The target is the ATP synthase epsilon chain from Alphaproteobacteria.

Target sequence: MATLKVDLVSPERLLASVDADMAQIPGMMGDFTALPGHAPFLSTLRPGVVTIHSGGAQTAYFVTGGFAEVSPEAASVLAEEAVERDQLTRAFLDAKLAEAEAAASIAPEEMKAAAALRVNDYRTLIAHSGL

Starting minibinder sequence: MSEEAKKYMRRLDRIMDEGGLDASIEARRLSAFLDRVLESPKMSPDEKEHIAQIIFERIKYLAKENQRRKEEAQ

Folding the sequences together gives this model.
Amino acid sequence: MATLKVDLVSPERLLASVDADMAQIPGMMGDFTALPGHAPFLSTLRPGVVTIHSGGAQTAYFVTGGFAEVSPEAASVLAEEAVERDQLTRAFLDAKLAEAEAAASIAPEEMKAAAALRVNDYRTLIAHSGL
Amino acid sequence: MSEEAKKYMRRLDRIMDEGGLDASIEARRLSAFLDRVLESPKMSPDEKEHIAQIIFERIKYLAKENQRRKEEAQ
Repeated sequence: MATLKVDLVSPERLLASVDADMAQIPGMMGDFTALPGHAPFLSTLRPGVVTIHSGGAQTAYFVTGGFAEVSPEAASVLAEEAVERDQLTRAFLDAKLAEAEAAASIAPEEMKAAAALRVNDYRTLIAHSGL
Repeated sequence: MSEEAKKYMRRLDRIMDEGGLDASIEARRLSAFLDRVLESPKMSPDEKEHIAQIIFERIKYLAKENQRRKEEAQ
């Protein structure tokens, strides 16, 4: 049975390192699934949930952003910040939305669309979170 | 490897070779440097991927090392 080595790290700690069946990753150009044998791929991340599937179980982390690198044998996710899904709080999301709104208010013209997307991402996440 | 990529590699080597550096500080500097690598207008996608892979591996190593040290101190 083919597996994919999945590492999820932040700059200060290792969050997960497992042999997985697949990982679902919130890429900048859309959510994507990393599977064993996946062609090499490098993506930046949107705020969203990384879900790692292993042995019929799943583990989920909310990430604020970062990078993912996928190869046929491995997926590496470098999260800007990450929180286990079951420990995510409304207060955390509210703080991130406020940060995104503040950044959008001062964004230069060429960055306004990206800043607005980030605000909308957090609003959507909060609306759908049930928190 | 292009001359531009060699400049980025030299900068990366400096960040990694600074002795006695706090692992958390190094990891944050590498993460910021990775942003600059990916945004470079002068490097090819292959050159960016190569440098990014080195940065990714170093950050993973530092994260594992930082976790190990926290566990030993606890």

All structures and binding outcomes here come from computational predictions, and none has been measured.

Q: The binder's Arg28, in helix 2, rests against the target's Pro11 and forms a salt bridge with its Glu12. What does Arg28Lys do?

A: Affinity is expected to stay about the same, so the starting design remains the template, the best design so far. Lysine keeps the salt bridge and leans on Glu12 in place of Pro11. Either positive side chain seems to suit this loop.

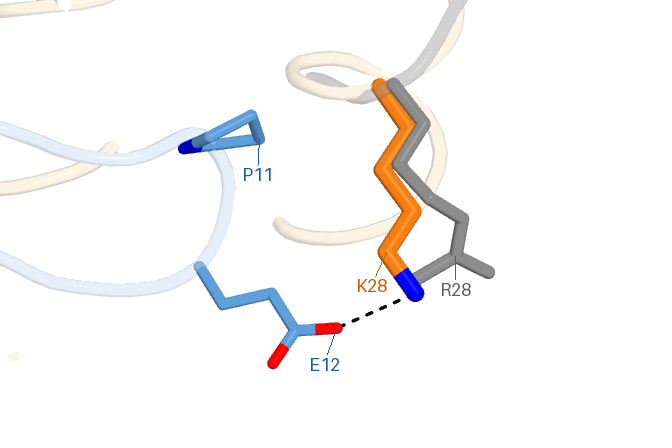
Arg28Lys beside the target's Pro11 and Glu12, with the old side chain gray, the new one orange and target residues blue. These views use one predicted model apiece and draw its polar contacts as dashes; the text follows the consensus of the predictions, so the two can differ.

Q: In binder helix 3, Ala63 lies against the target's Val9 and Arg13. How does Ala63Pro fare?

A: It comes out far behind in the prediction and is dropped. The binder can no longer be placed with confidence. Proline lacks a backbone NH and probably distorts the helix where it meets the target.

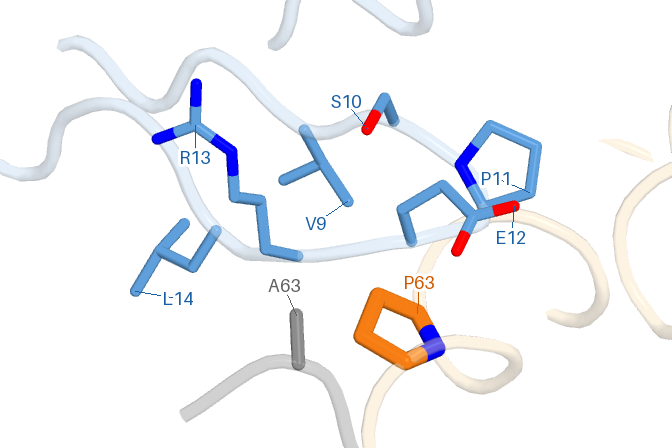
Ala63Pro with the target's Val9 through Leu14.

Q: Further along helix 3, Lys70 only grazes the target's Glu12. What comes of Lys70Arg?

A: The prediction is about level, and the template stands. Arginine hydrogen-bonds to the Glu12 backbone, while small shifts elsewhere both add and remove contacts. A bond at this edge of the interface may be worth little.

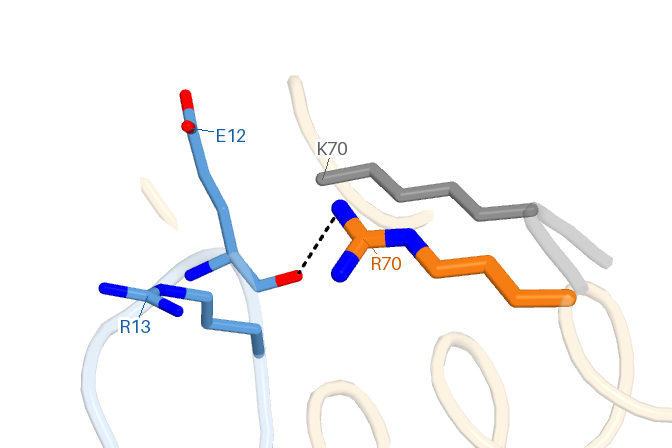
Lys70Arg near the target's Glu12 and Arg13.

Q: Ser31, in binder helix 2, has only faint contact with the target's Pro11 and Leu78. What happens with Ser31Tyr?

A: This mutation is expected to enhance affinity greatly, and it enters the template. The ring nestles among the target's Pro11, Phe67, Leu78, Ala79 and Glu80, and the tyrosine hydrogen-bonds to the Ala79 backbone. It likely fills a largely nonpolar space that serine left empty. Contacts along helix 3 also shift, with the binder's Lys64 gaining a salt bridge to the target's Asp7.

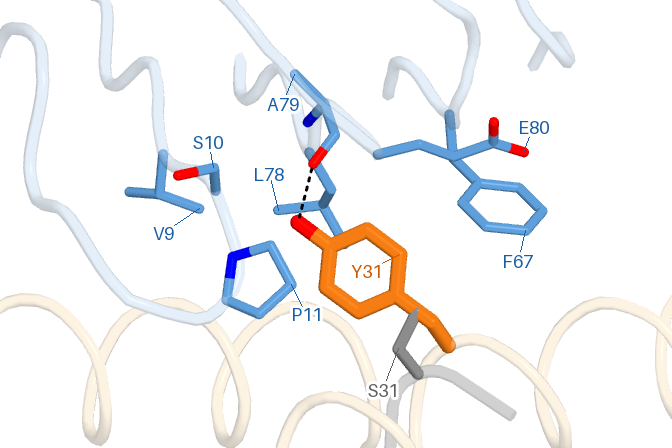
Ser31Tyr among the target's Pro11, Phe67, Leu78, Ala79 and Glu80.

Q: Gln53, in binder helix 3, now just brushes the target's Glu69. What is the effect of Gln53Met?

A: The variant is inferior by the score and is set aside. Methionine lies more fully against Glu69, but a nonpolar side chain may be a poor neighbor for a carboxylate that favors water or polar partners.

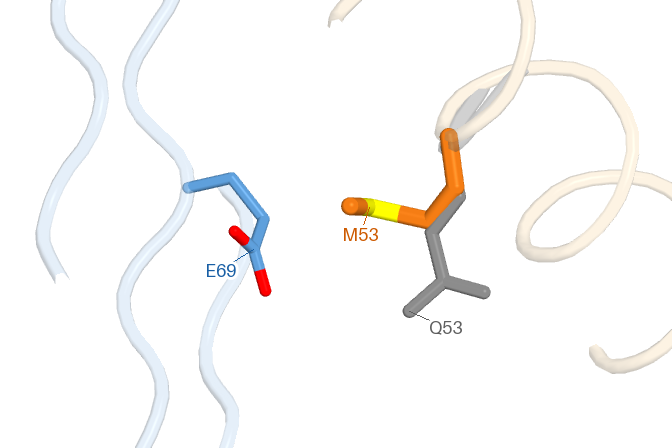
Gln53Met next to the target's Glu69.

Q: Phe56, also in helix 3, spreads over the target's Leu42, Phe67, Ala68, Glu69, Ser76 and Leu78. How does Phe56Ile compare?

A: Little change in affinity is expected, and phenylalanine stays. Isoleucine reaches only Glu69 and Leu78, while the binder's Leu38 picks up the target's Leu42. That may compensate in part, though the contacts do not fully explain the tolerance.

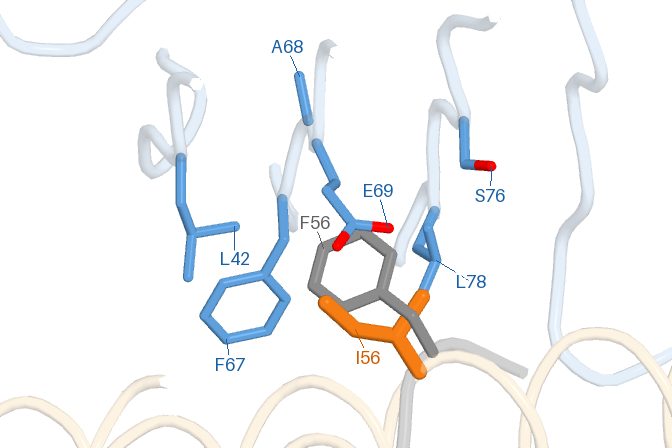
Phe56Ile with the target's Leu42, Phe67, Glu69 and Leu78.

Q: The binder's Tyr31 sits among the target's Pro11, Phe67, Leu78, Ala79 and Glu80, bonded to the Ala79 backbone. What does Tyr31Phe do?

A: It is expected to reduce affinity, so tyrosine is retained. Phenylalanine touches the same residues but has no hydroxyl, and the hydrogen bond disappears. That bond probably matters, since a new one from the binder's Arg28 to the target's Glu80 backbone does not make up the loss.

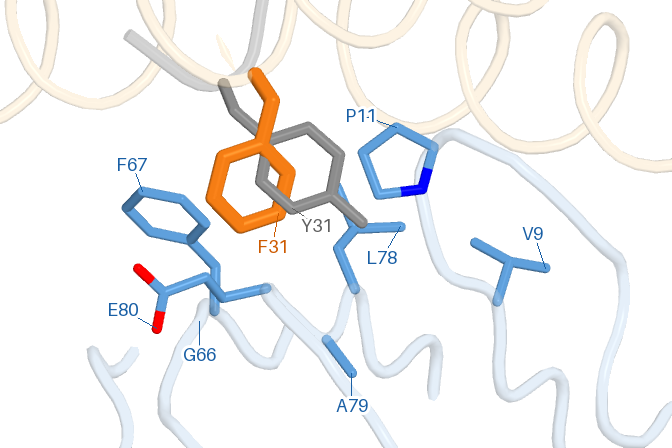
Tyr31Phe among the target's Pro11, Phe67, Leu78, Ala79 and Glu80.

Q: Starting again from Tyr31, with its ring contacts and its bond to the target's Ala79, how does Tyr31Trp fare?

A: By the score it is far inferior, and the template is unchanged. Tryptophan keeps the same neighbors and adds the target's Gly66, but it too lacks the Ala79 bond. Its bulk may also displace helix 3, where the binder's Ala63 and Gln67 lose the target's Val9 and Leu14, respectively.

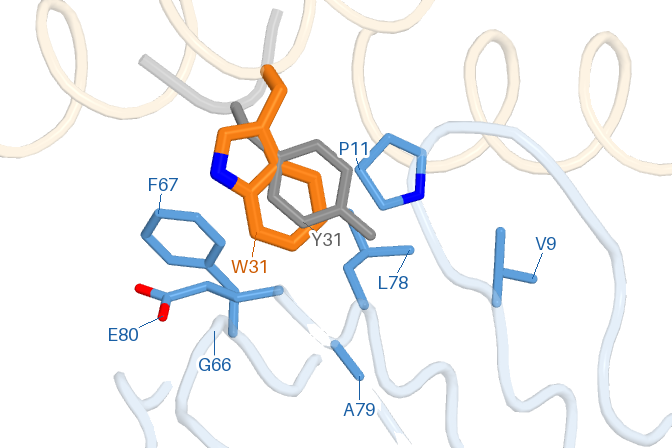
Tyr31Trp with the target's Pro11, Gly66, Phe67, Leu78 and Ala79.

Q: In the current template, the binder's Lys70 hydrogen-bonds to the backbone of the target's Glu12. What follows from Lys70His?

A: It is expected neither to help nor to hurt, and lysine remains. Histidine makes no lasting contact with the target. Together with the arginine trial, this suggests that a bond from position 70 adds little.

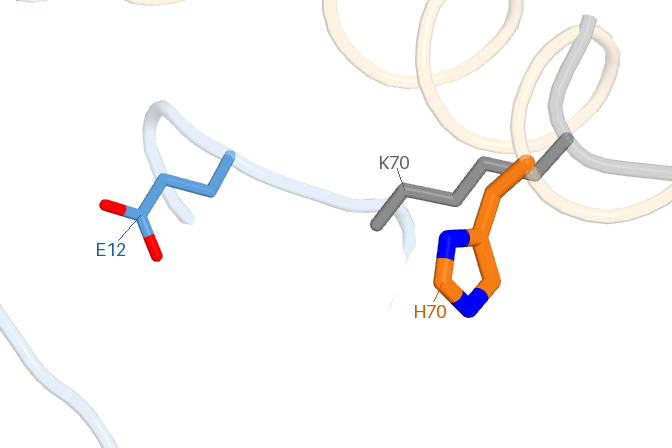
Lys70His near the target's Glu12.

Q: Asp35, in binder helix 2, now skims the target's Phe67. What does Asp35Glu bring?

A: The two designs come out roughly even in the prediction, so the mutation is not kept. The longer glutamate settles against Phe67, but a charged side chain probably gains little from an aromatic surface.

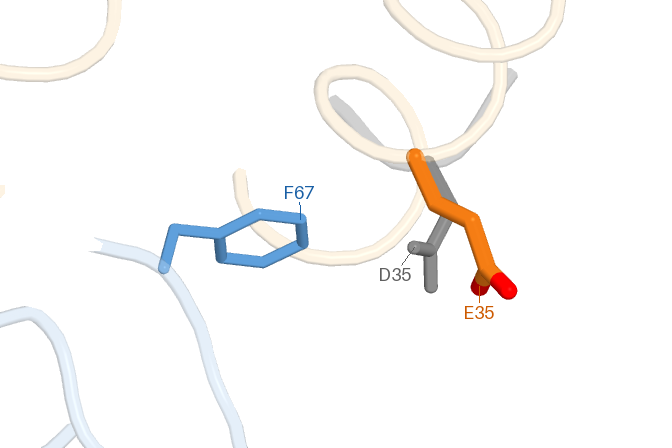
Asp35Glu beside the target's Phe67.

Q: Back at the binder's Gln53, with its light touch on the target's Glu69, what does Gln53Arg do?

A: Predicted affinity hardly moves, and the template stays. Arginine forms a salt bridge with Glu69. The pair is probably exposed to water, where its attraction would do little more than repay the cost of shedding solvent.

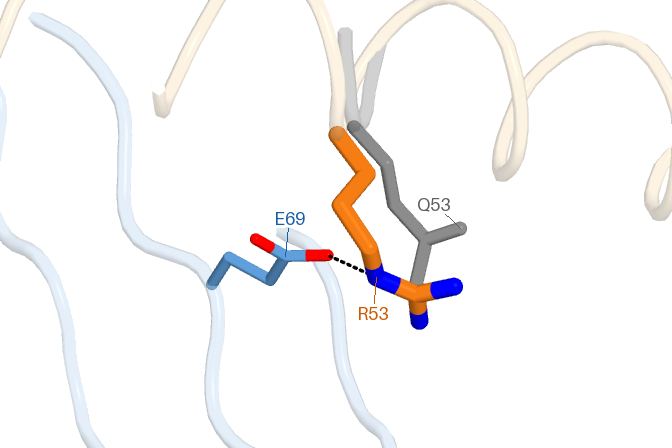
Gln53Arg next to the target's Glu69.

Q: Leu34, in binder helix 2, presses against the target's Phe67. What happens with Leu34Gln?

A: This is expected to hurt badly and is discarded. No reliable bound arrangement emerges. A polar amide likely spoils the hydrophobic contact with Phe67, and it may also disturb how the binder's own helices fit together.

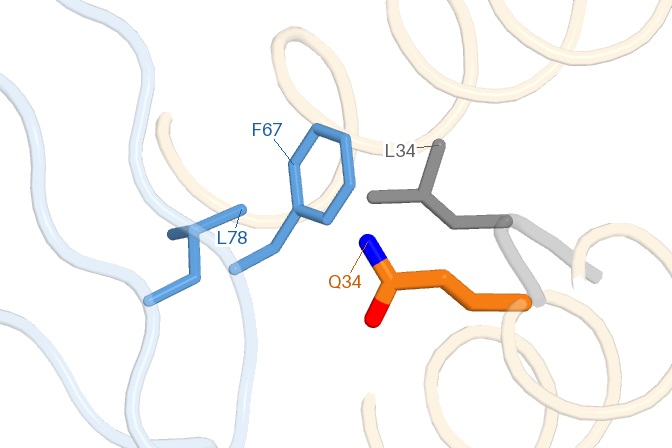
Leu34Gln with the target's Phe67 and Leu78.

Q: Ile59, in binder helix 3, rests on the target's Leu78. How does Ile59Val compare?

A: It comes out ahead in the prediction and joins Ser31Tyr in the template. Valine still touches Leu78, so the contacts do not explain the gain. Perhaps a side chain shorter by one carbon fits more easily beside the binder's Tyr31, which also lies on Leu78.

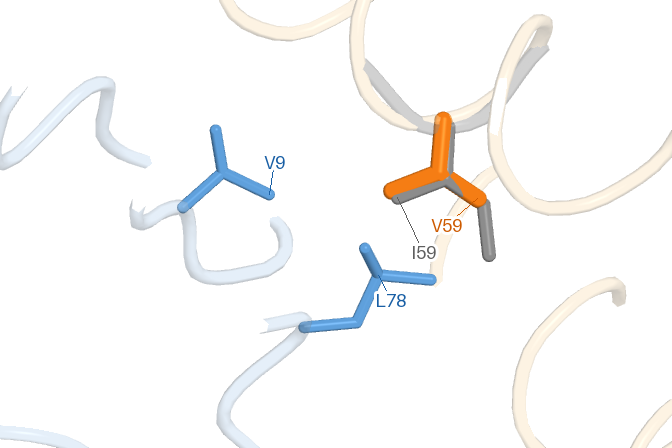
Ile59Val with the target's Val9 and Leu78.

Q: Glu49, early in binder helix 3, makes glancing contact with the target's Leu42. What is the effect of Glu49Ile?

A: Affinity is expected to fall, so glutamate stays. Isoleucine finds no stable partner on the target, although the binder's Gln53 gains a hydrogen bond to the target's Glu69. The mutation may simply leave a greasy side chain exposed to water.

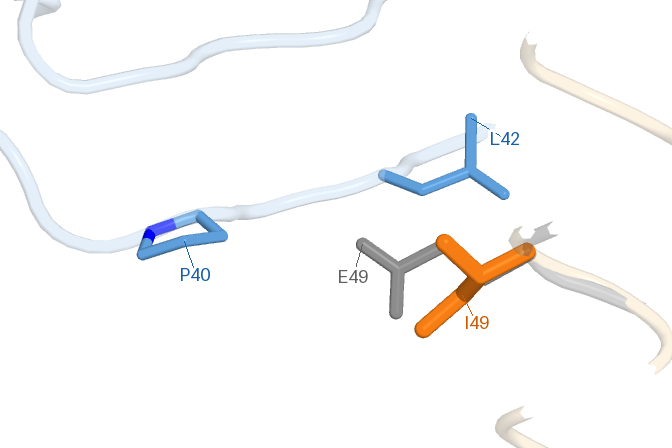
Glu49Ile near the target's Pro40 and Leu42.

Q: The binder's Gln53 still sits at the fringe of the target's Glu69. What comes of Gln53Ala?

A: The variant is about equal by the score and is not adopted. Alanine likewise scarcely reaches Glu69. With arginine also neutral and methionine unfavorable, this position seems to offer little, while penalizing a long nonpolar side chain.

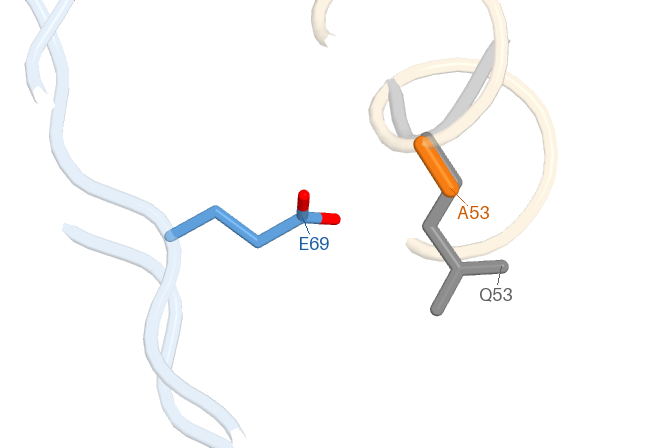
Gln53Ala next to the target's Glu69.

Q: Lys64, in binder helix 3, forms a salt bridge with the target's Asp7 and lies along its Leu14. What does Lys64Met do?

A: It falls behind in the prediction, and lysine is kept. Methionine preserves the Leu14 contact but cannot pair with Asp7. Lysine probably suits this spot because its hydrocarbon stem covers the leucine while its charged tip meets the aspartate.

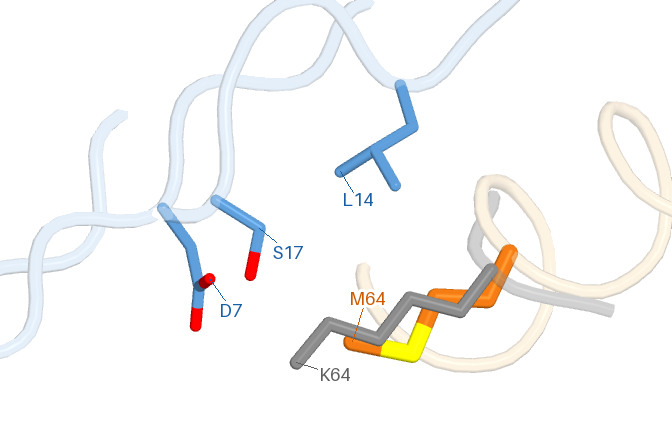
Lys64Met with the target's Asp7, Leu14 and Ser17.

The best design overall carries Ser31Tyr and Ile59Val. It has a confidently modelled interface and comes out far ahead of the starting design in the prediction.

Final sequence: MSEEAKKYMRRLDRIMDEGGLDASIEARRLYAFLDRVLESPKMSPDEKEHIAQIIFERVKYLAKENQRRKEEAQ

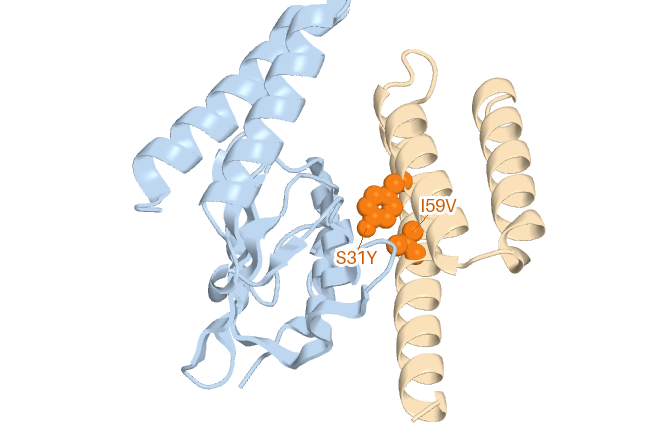
The final complex, with the target pale blue, the binder pale orange and the side chains that differ from the start as orange spheres.

For this target, the predictions favor a binder that covers the nonpolar surface around Pro11, Phe67 and Leu78. Tyrosine is preferred at binder position 31, where it both fills space and hydrogen-bonds to the target's Ala79 backbone. Leucine at 34 suits the target's Phe67, and valine is favored over isoleucine at 59, against Leu78. Position 56 accepts either phenylalanine or isoleucine. Around this core, the predictions favor lysine at 64, facing the target's Asp7, and accept arginine or lysine at 28, facing its Glu12.

They argue against proline at binder position 63, glutamine at 34, a ring without the Ala79 bond at 31, and methionine at 64. At the rim, isoleucine at 49 and methionine at 53 are expected to hurt, while the added contacts tried at 35, 53 and 70 bring no predicted gain.